# Editing a nanobody against ribosomal protein uL23

Target, large ribosomal subunit protein uL23 from Boreoeutheria: MAPKAKKEAPAPPKAEAKAKALKAKKAVLKGVHSHKKKEDPRNKLDHYAIIKFPLTTESAVKKIEDNNTLVFIVDVKASKHQIKQAVKKLYDIDVAKVNTLIRPDREKKACVRLAPDYNALDVANKTGII

Starting nanobody, numbered sequentially along the chain: EVQLVESGGGLVRAGGSLRLSCAASLRSSDLRINSWGWFRQDPGKEREFVAAIFVSDGSTSYPDSVKGRFTISKDNARNAVYLQMNNLKPEDTAVYYCAVLVLNTRLHRPNVYWGQGTQVTVSS

The two are predicted to dock like this:
């Protein structure tokens, strides 16, 4: 199943719901999860549906300045891969890493660290985030 | 370009209610509103997220501090967003800003536009 690459496989994994499984248990189990449990209905056309709103709280601004990181409120069902792809497409940038914070019954936040050749503060200024 | 007009702030006693409104004027047919947000900030304090609503499916997000008391809603025909604030407390006192995330459908560039803010004061 693979994955190769970026474009041909929208993730395989689709990556979707397994994100939930990963979060729930934290991989002592490695590897090969049994795979596809359910199909996430989201796809590439949903990129604009994943990002709810960028955050500009003081802690978010600090991450922009100190960690080259943008912070977004995102769809609760969105996987890290979907968030990465949505941010890359929306902001025309490369993303090094996505971390998510979820609380049951609350909004999902994504901290999106940009690749080193992109500057999060610059992006934030150009796009009105700050 | 986008212009925002906010209204609805004021002084209210604890336990009272206020409804904030914000309307957007979009200057180009290539612009589309993706989502709305409300934020608040008092002088000397951190800016705080209050509510967001996604235009296409109406889904909302709130922090615990306001969940159950505040409701964000939208009116797509008027390009407007509202914040109904019930059971207000003194700690809700702040300048409230509406914000809108706008996409340019030709350029795929998101931009956030901010209102000038409206003061809400909740007295004991």
């Amino acid at each position: 199943m693979a994955p190769k690459a970026k474009k041909e496989a929208p993730a395989p994994p689709k990556a979707e719901a397994k994100a939930k499984a990963l979060k729930a248990k934290k991989a002592v189990l490695k590897g090969v999860h049994s795979h596809k449990k359910k199909e996430d209905p989201r796809n590439k056309l949903d990129h604009y549906a994943i990002i709810k709103f960028p955050l500009t709280t003081e802690s978010a601004v600090k991450k922009i300045e100190d960690n080259n990181t943008l912070v977004f409120i995102v769809d609760v069902k969105a996987s890290k891969h979907q968030i990465k792809q949505a941010v890359k497409k929306l902001y025309d940038i490369d993303v090094a890493k996505v971390n998510t914070l979820i609380r049951p019954d609350r909004e999902k936040k994504a901290c999106v660290r940009l690749a080193p050749d992109y500057n999060a503060l610059d992006v934030a200024n150009k796009t009105g985030i700050i | 370009e986008v212009q925002l007009v906010e209204s609805g702030g004021g002084l209210v006693r604890a336990g009272g209610s206020l409804r904030l409104s914000c309307a957007a004027s979009l200057r180009s047919s290539d612009l589309r509103i993706n989502s709305w947000g409300w934020f608040r900030q008092d002088p000397g304090k951190e800016r705080e997220f209050v509510a967001a609503i996604f235009v296409s499916d109406g889904s909302t997000s709130y922090p615990d501090s306001v969940k159950g008391r505040f409701t964000i809603s939208k009116d797509n025909a008027r390009n407007a967003v509202y914040l109904q604030m019930n059971n207000l407390k003194p700690e809700d006192t702040a300048v409230y800003y509406c914000a809108v995330l706008v996409l340019n459908t030709r350029l795929h560039r998101p931009n956030v536009y901010w209102g000038q803010g409206t003061q809400v004061t909740v007295s004991s």

All structures and outcomes here are computed predictions, untested by experiment.

## 1. p.Phe54Leu + p.Ser59Asp

The mutant p.Phe54Leu + p.Ser59Asp comes out ahead of the starting design in the prediction. In CDR2, Phe54 lies against the target's helical Tyr48 and Ala49, whereas the smaller leucine meets Ala49 and the strand residue Lys52. Ser59 only grazes that lysine, while aspartate forms a salt bridge with it. Either edit could be responsible, and both carry forward into the current lead.

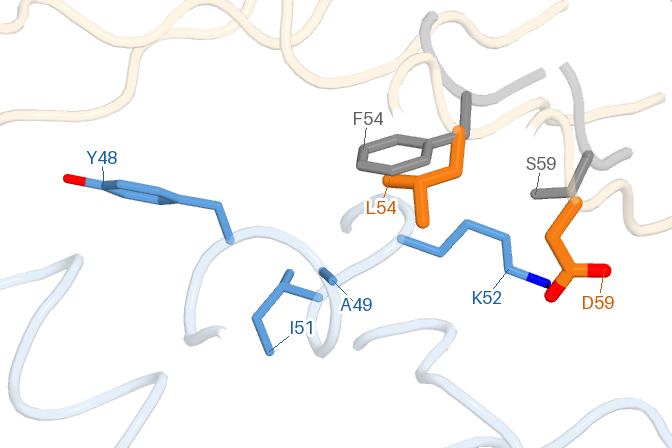
The p.Phe54Leu + p.Ser59Asp edits near target Tyr48, Ala49 and Lys52, with old side chains gray, new ones orange and target residues blue. Here and below, any dashes link polar atoms that lie close in one sampled model; the description keeps to bonds found in a majority of the models.

## 2. p.Leu101Ile + p.Pro110Gly

With p.Leu101Ile + p.Pro110Gly in CDR3, predicted binding is weaker. Ile101 keeps leucine's contact with target Phe53 and adds Pro54, though the binder's Val112 loses touch with that proline. Gly110 gains a backbone hydrogen bond to target Leu90 but gives up proline's nonpolar contact with Leu90 and Tyr91. Leaving this helical patch uncovered may outweigh the new bond.

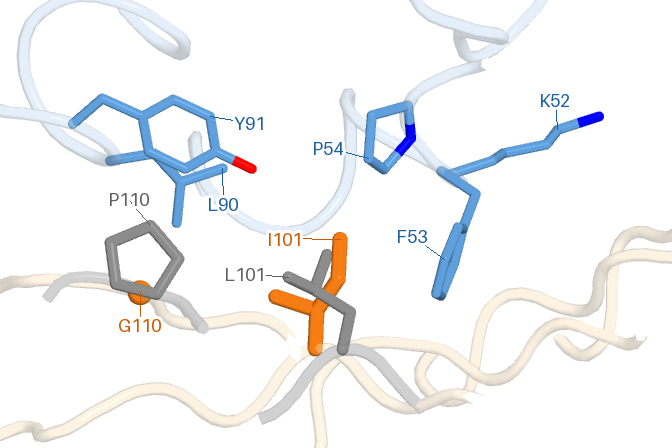
The p.Leu101Ile + p.Pro110Gly edits beside target Phe53, Pro54, Leu90 and Tyr91.

## 3. p.Leu54Trp

The single edit p.Leu54Trp underperforms the current lead in silico. Tryptophan retains target Ala49 and Lys52, reaches Ile50, Ile51 and Asp75, and hydrogen-bonds to the Ile51 backbone. Across the interface, however, the binder's Asn111 parts from target Thr127. The bulky ring may disturb how the nanobody sits, despite touching more of the target.

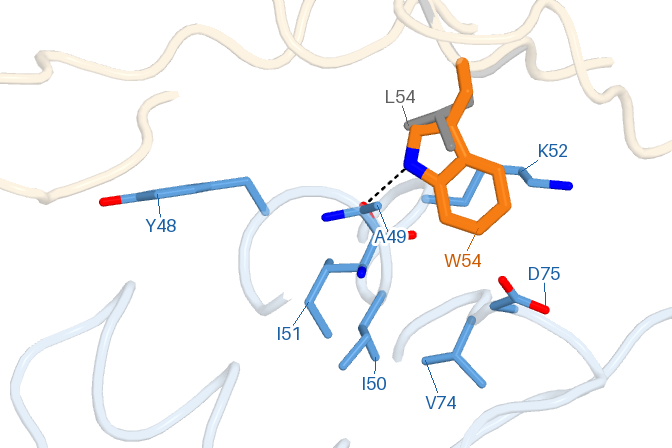
The p.Leu54Trp edit among target Ala49, Ile50, Ile51, Lys52 and Asp75.

## 4. p.Ala99Thr + p.Val112Tyr

The CDR3 pair p.Ala99Thr + p.Val112Tyr falls far behind in the prediction. In the current lead, both original residues rest on target Phe53. Val112 also touches target Pro54, Gly128 and Ile129 and shares a backbone hydrogen bond with Thr127. Enlarging both side chains plausibly crowds this area, but the mutant cannot be placed reliably enough to tell.

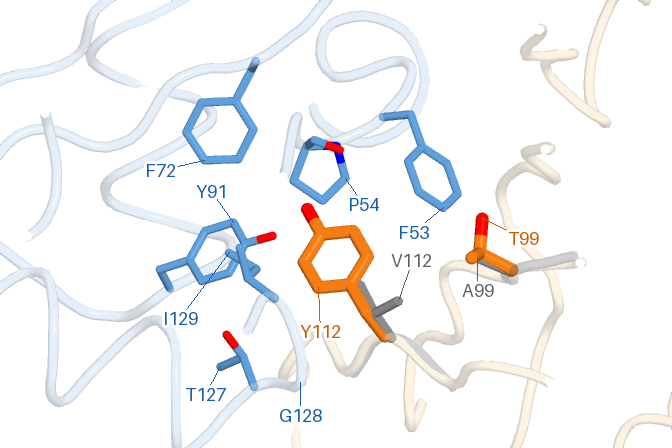
The p.Ala99Thr + p.Val112Tyr mutant laid onto the earlier pose, near target Phe53, Pro54 and Thr127.

## 5. p.Asn34Phe + p.Val112Ile

Predicted binding weakens with p.Asn34Phe + p.Val112Ile. In CDR1, Asn34 hydrogen-bonds to the backbone of target Ile51, which a phenylalanine side chain cannot do; the ring leans on target Tyr48 instead. Ile112 reproduces valine's contacts. The lost bond is a plausible cost, as is the binder's Lys67 approaching the similarly charged target Arg106.

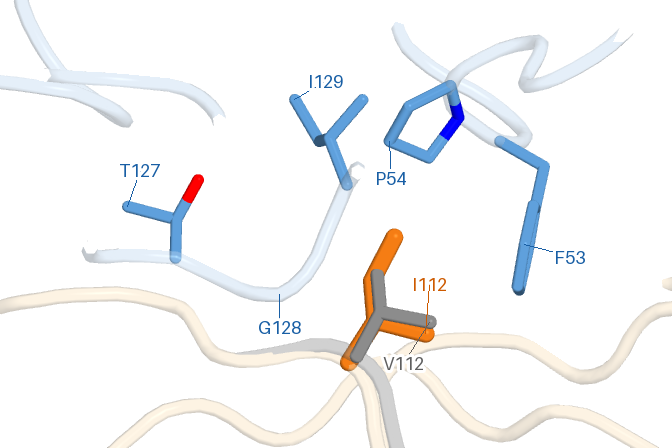
The p.Val112Ile edit beside target Phe53, Pro54, Thr127, Gly128 and Ile129.

## 6. p.Leu101Gln + p.Val112Tyr

In silico, p.Leu101Gln + p.Val112Tyr underperforms by a wide margin. Leucine's nonpolar contact with target Phe53 gives way to a polar glutamine that only brushes the area, and the binder's Asn34 loses its bond to target Ile51. Tyr112 keeps valine's contacts and adds a hydrogen bond to target Tyr91. Poorer coverage of Phe53 may be the problem, but both heavily penalized mutants so far also share Tyr112.

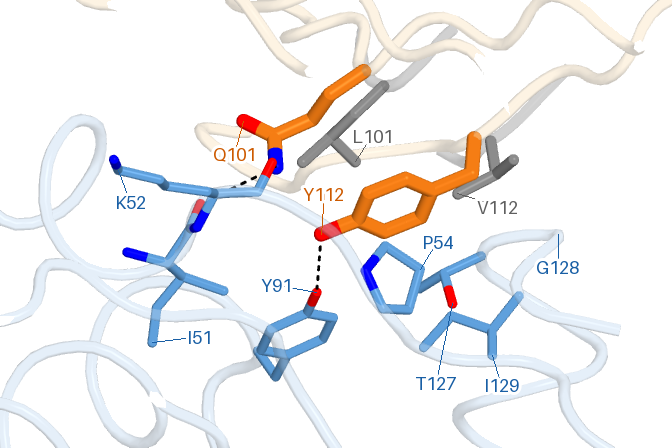
The p.Leu101Gln + p.Val112Tyr edits near target Ile51, Pro54, Tyr91 and Thr127.

## 7. p.Leu101Val + p.Val112Ser

For p.Leu101Val + p.Val112Ser, predicted binding is much weaker. Val101 touches target Phe53, as leucine does, and also Pro54. Ser112 holds the backbone bond to target Thr127 and the contact with Gly128, but lets go of Phe53, Pro54 and Ile129. The binder shifts, and its Asn111 leaves Thr127. Shrinking both side chains together may leave too little nonpolar surface against the target strand.

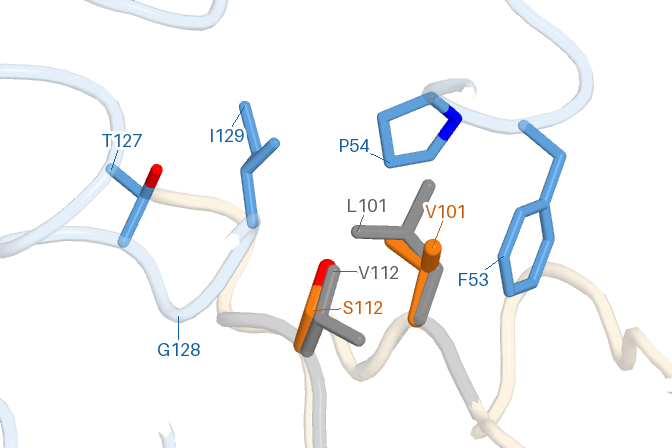
The p.Leu101Val + p.Val112Ser edits near target Phe53, Pro54 and Ile129, with the old binder laid onto the new pose.

## 8. p.Arg32Pro + p.Asp59Glu

The mutant p.Arg32Pro + p.Asp59Glu comes out behind in the prediction. Arg32 in CDR1 only skims target Tyr48, and proline makes no lasting contact. Glu59 preserves the salt bridge to target Lys52, but its longer side chain brings negative charge close to target Asp75. Repulsion could explain the result, as could proline constraining the loop.

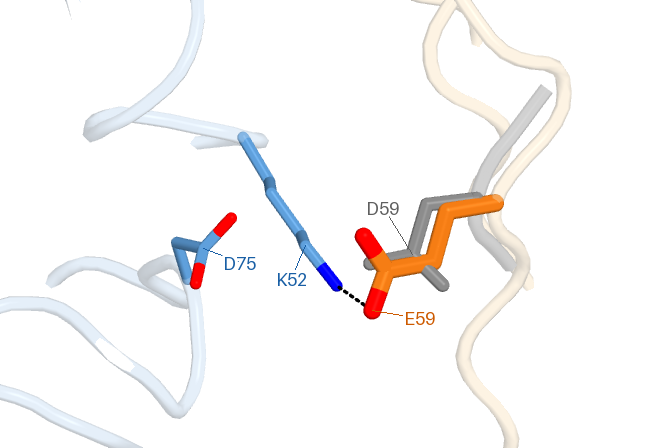
The p.Asp59Glu edit with target Lys52 and Asp75.

## 9. p.Ser61Glu

On its own, p.Ser61Glu makes predicted binding far weaker. This CDR2 serine hydrogen-bonds to target Lys52. Glutamate turns that into a salt bridge, but also presses against target Ile73 and Glu107. A carboxylate confined between a nonpolar side chain and another acid probably costs more than the bridge returns.

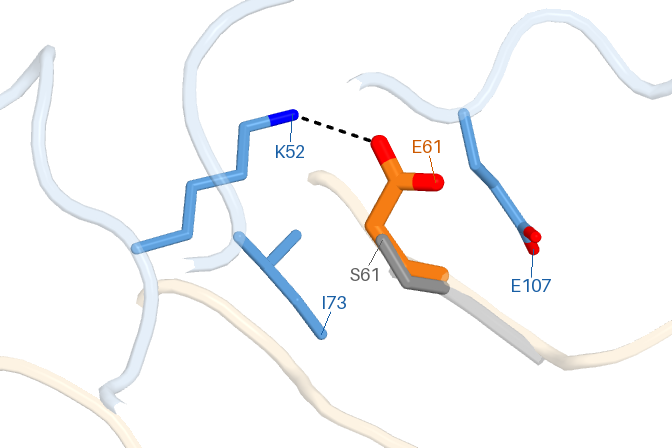
The p.Ser61Glu edit among target Lys52, Ile73 and Glu107.

## 10. p.Ser35Met + p.Gly37Ile

The CDR1 pair p.Ser35Met + p.Gly37Ile underperforms severely in silico. In the current lead, Ser35 hydrogen-bonds to the backbone of target Lys52, and Gly37 lies just within reach of target Phe53. The edits remove the hydroxyl and add bulk facing the strand, either of which could be harmful. No dependable binding geometry emerges to distinguish them.

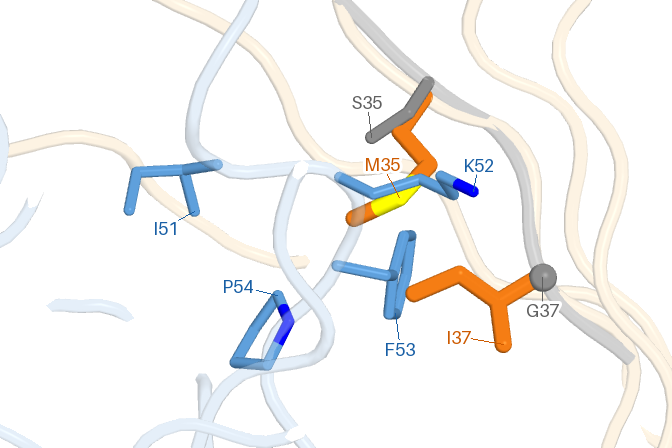
The p.Ser35Met + p.Gly37Ile mutant laid onto the earlier pose, beside target Lys52 and Phe53.

## 11. p.Ser35Gly + p.Gly37Arg

With p.Ser35Gly + p.Gly37Arg, the design lands far behind in the prediction. Glycine also lacks the hydroxyl that bonds to the target Lys52 backbone, and arginine introduces a long, charged chain near target Phe53. The mutant's placement is again uncertain, so a need for serine at 35 or for free space at 37 remains an inference.

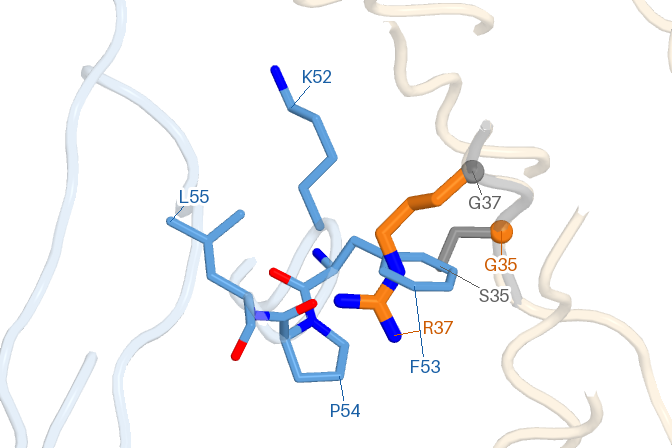
The p.Ser35Gly + p.Gly37Arg mutant laid onto the earlier pose, near target Lys52, Phe53 and Leu55.

## 12. p.Pro110Met

The edit p.Pro110Met strengthens predicted binding. Proline touches target Leu90 and Tyr91 but has no backbone NH to donate. Methionine forms a backbone hydrogen bond with Leu90 while keeping a nonpolar side chain against it, a combination that Gly110 lacks and that likely explains the gain. The binder's His108 now hydrogen-bonds to target Tyr48 and touches Lys89, and its Leu101 reaches target Pro54. Met110 joins the current lead.

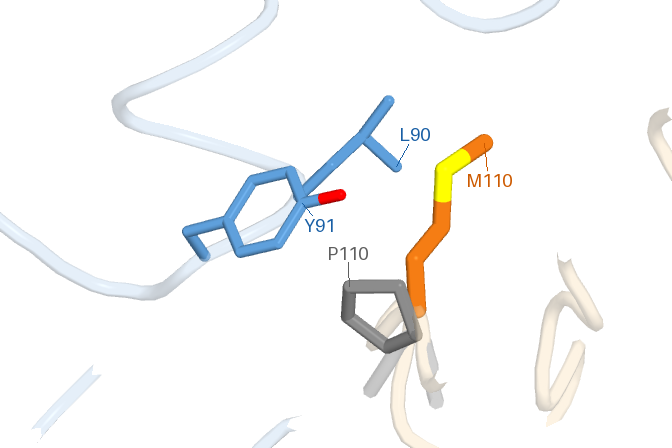
The p.Pro110Met edit beside target Leu90 and Tyr91.

## 13. p.Asn34Gly + p.Gly37Pro

Against the updated lead, p.Asn34Gly + p.Gly37Pro is much weaker in predicted binding. Gly34 forfeits the hydrogen bond to target Ile51. Pro37 makes firmer contact with target Phe53 than glycine does, but the framework rearranges: the binder's Phe39 leaves Phe53, and its Phe49 moves there from target Leu55 and Ile73. Both the missing bond and this repacking may contribute.

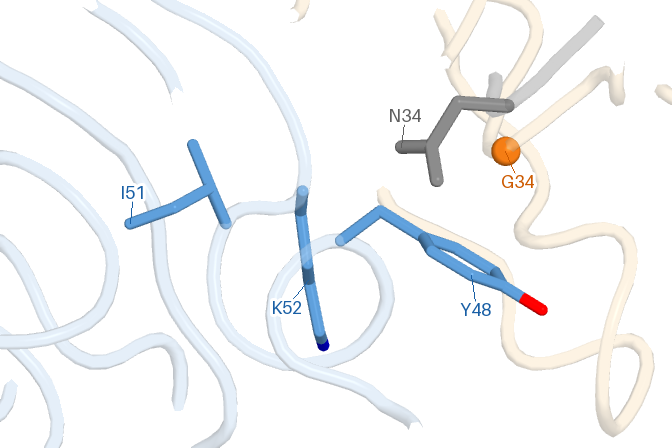
The p.Asn34Gly edit near target Tyr48, Ile51 and Lys52.

## 14. p.Arg32Lys + p.Ser35Asp

The mutant p.Arg32Lys + p.Ser35Asp trails far behind in silico. The first edit conserves charge at a position with no persistent target contact. The second replaces the hydroxyl bonded to the target Lys52 backbone with a carboxylate, which normally cannot donate a hydrogen bond. Asp35 is the likelier cause, though the predicted complex is too uncertain to confirm this.

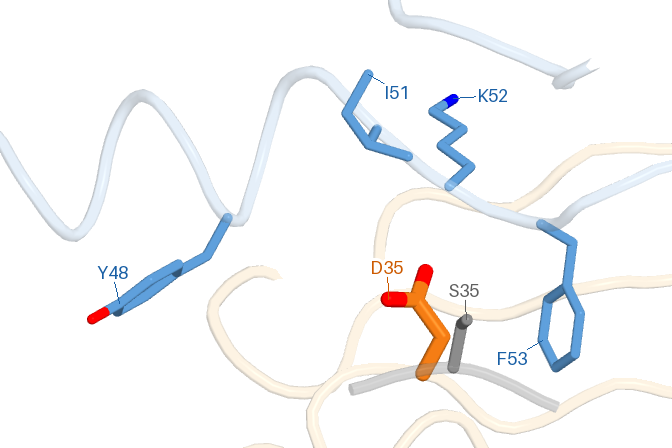
The p.Ser35Asp edit near target Ile51, Lys52 and Phe53.

## 15. p.Leu101Arg

Predicted binding drops sharply with p.Leu101Arg. Leucine covers target Phe53 and Pro54; arginine keeps Phe53, loses Pro54 and turns to Ile51, hydrogen-bonding to its backbone. The binder's Asn34 loses its own bond to Ile51, and its Arg109 loses packing against target Asp92. Arginine thus appears to displace an existing bond while bringing charge into a nonpolar site.

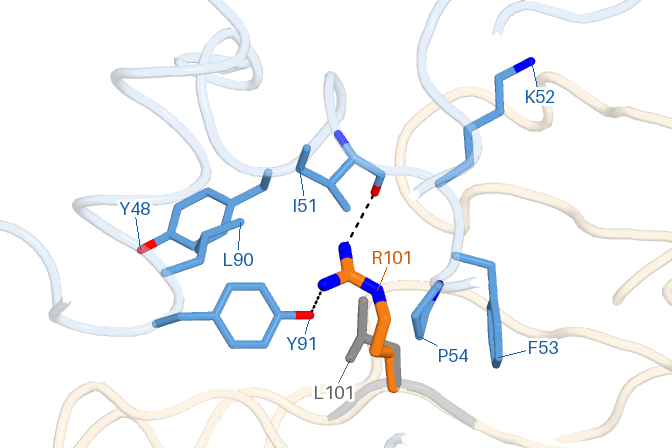
The p.Leu101Arg edit near target Ile51, Phe53 and Pro54, with the old binder laid onto the new pose.

## 16. p.Asn111Leu + p.Val112Ala

The CDR3 pair p.Asn111Leu + p.Val112Ala comes out about level in the prediction and is not carried forward. Asn111 only grazes target Lys126 and Thr127, whereas leucine settles against Thr127. Ala112 keeps the Thr127 backbone bond and the Gly128 contact but drops target Phe53, Pro54 and Ile129. A gain at 111 may offset a loss at 112, or both effects may be small.

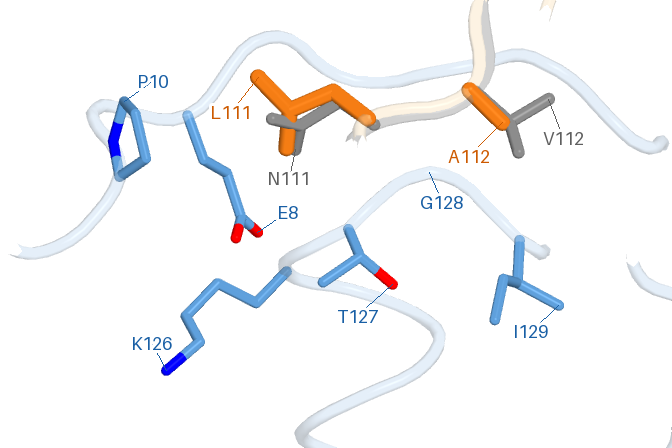
The p.Asn111Leu + p.Val112Ala edits near target Lys126, Thr127 and Ile129, with the old binder laid onto the new pose.

## 17. p.Asp59Ser + p.Asn111Tyr

In silico, p.Asp59Ser + p.Asn111Tyr outperforms the current lead. Restoring Ser59 exchanges the salt bridge to target Lys52 for a hydrogen bond, so that bridge appears dispensable. Tyr111 lays a broad side chain on target Thr127, where asparagine makes only glancing contact. The gain comes despite the binder's Asp57 nearing target Asp75, and cannot be assigned to either edit alone. Both are kept.

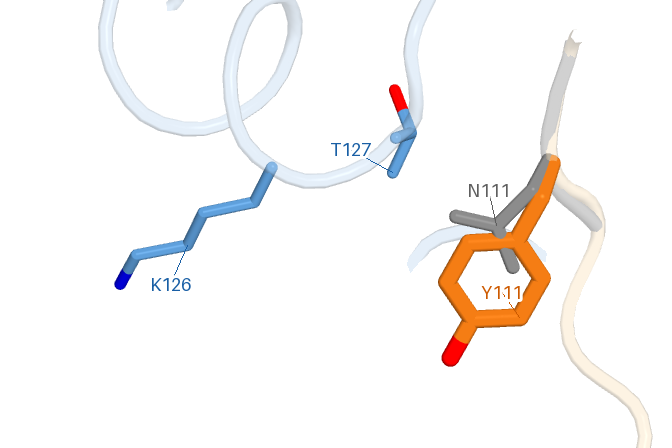
The p.Asn111Tyr edit beside target Lys126 and Thr127, with the old binder laid onto the new pose.

## 18. p.Ser61Asn + p.Leu101Phe

The mutant p.Ser61Asn + p.Leu101Phe comes out behind in the prediction. Asn61 still touches target Ile73 but loses serine's hydrogen bond to Lys52. Phe101 spreads beyond target Phe53 and Pro54 to Ile51, Lys52 and Tyr91. The binder moves, and its Ala52 and Leu54 lose contact with target Lys52. The larger ring may lever CDR2 away, or the lost bond may loosen it.

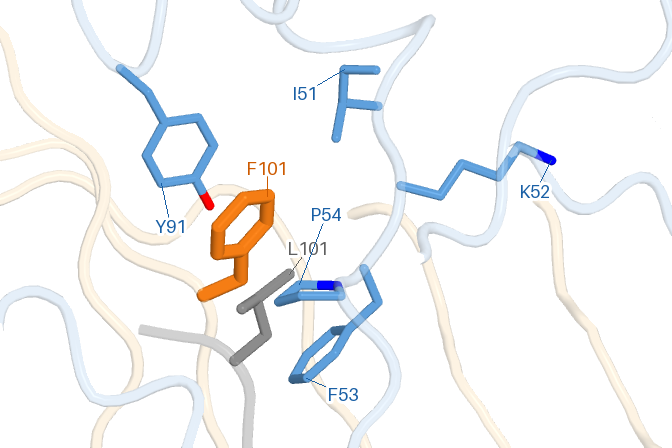
The p.Leu101Phe edit among target Ile51, Lys52, Phe53, Pro54 and Tyr91.

## What the predictions favor

The best design is mutant 17, which differs from the start by p.Phe54Leu + p.Pro110Met + p.Asn111Tyr. It comes out far ahead of the start in the prediction, with a confidently modelled interface.

Final sequence: EVQLVESGGGLVRAGGSLRLSCAASLRSSDLRINSWGWFRQDPGKEREFVAAILVSDGSTSYPDSVKGRFTISKDNARNAVYLQMNNLKPEDTAVYYCAVLVLNTRLHRMYVYWGQGTQVTVSS

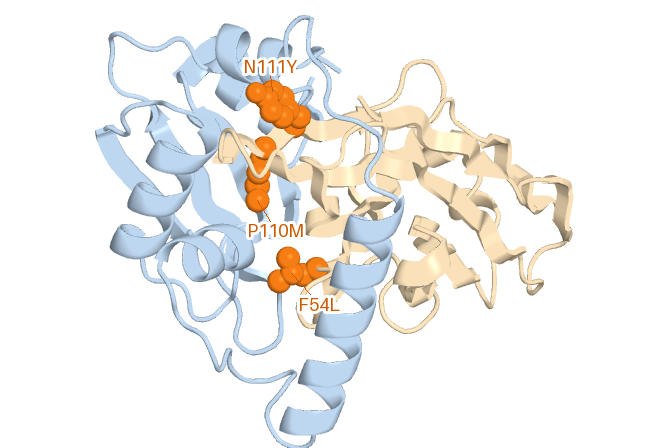
The final complex, with the target pale blue, the binder pale orange and side chains that differ from the start as orange spheres.

The predictions favor a close, nonpolar fit around target Phe53 and Pro54, supplied by the binder's Phe39, Ala99, Leu101 and Val112. Every mutant replacing Leu101 falls behind, although only arginine is tested alone. Alanine is tolerated at 112 alongside Leu111. In the framework, Phe49 covers target Leu55 and Ile73, and Trp114 meets target Thr56 and Gly128.

Around target Ile51 and Lys52, the preference is for small, neutral hydrogen-bonding residues: the binder's Asn34 and Ser35 for the backbone, with Ser59 and Ser61 also engaging the lysine. Binder position 37 appears best left as glycine, and 54 favors leucine over tryptophan.

The gains in CDR3 lie along the target's helices. Binder position 110 favors a nonpolar side chain whose backbone can also bond to target Leu90, flanked by His108 and Arg109 at target Tyr48, Lys89 and Asp92. At binder position 111, a larger side chain resting on target Thr127 looks useful, though it is never tested alone.

The predictions argue against charge at binder position 101, glutamate near target Glu107 or Asp75, removal of the Ser35 hydroxyl, and bulk that adds contacts while displacing existing ones.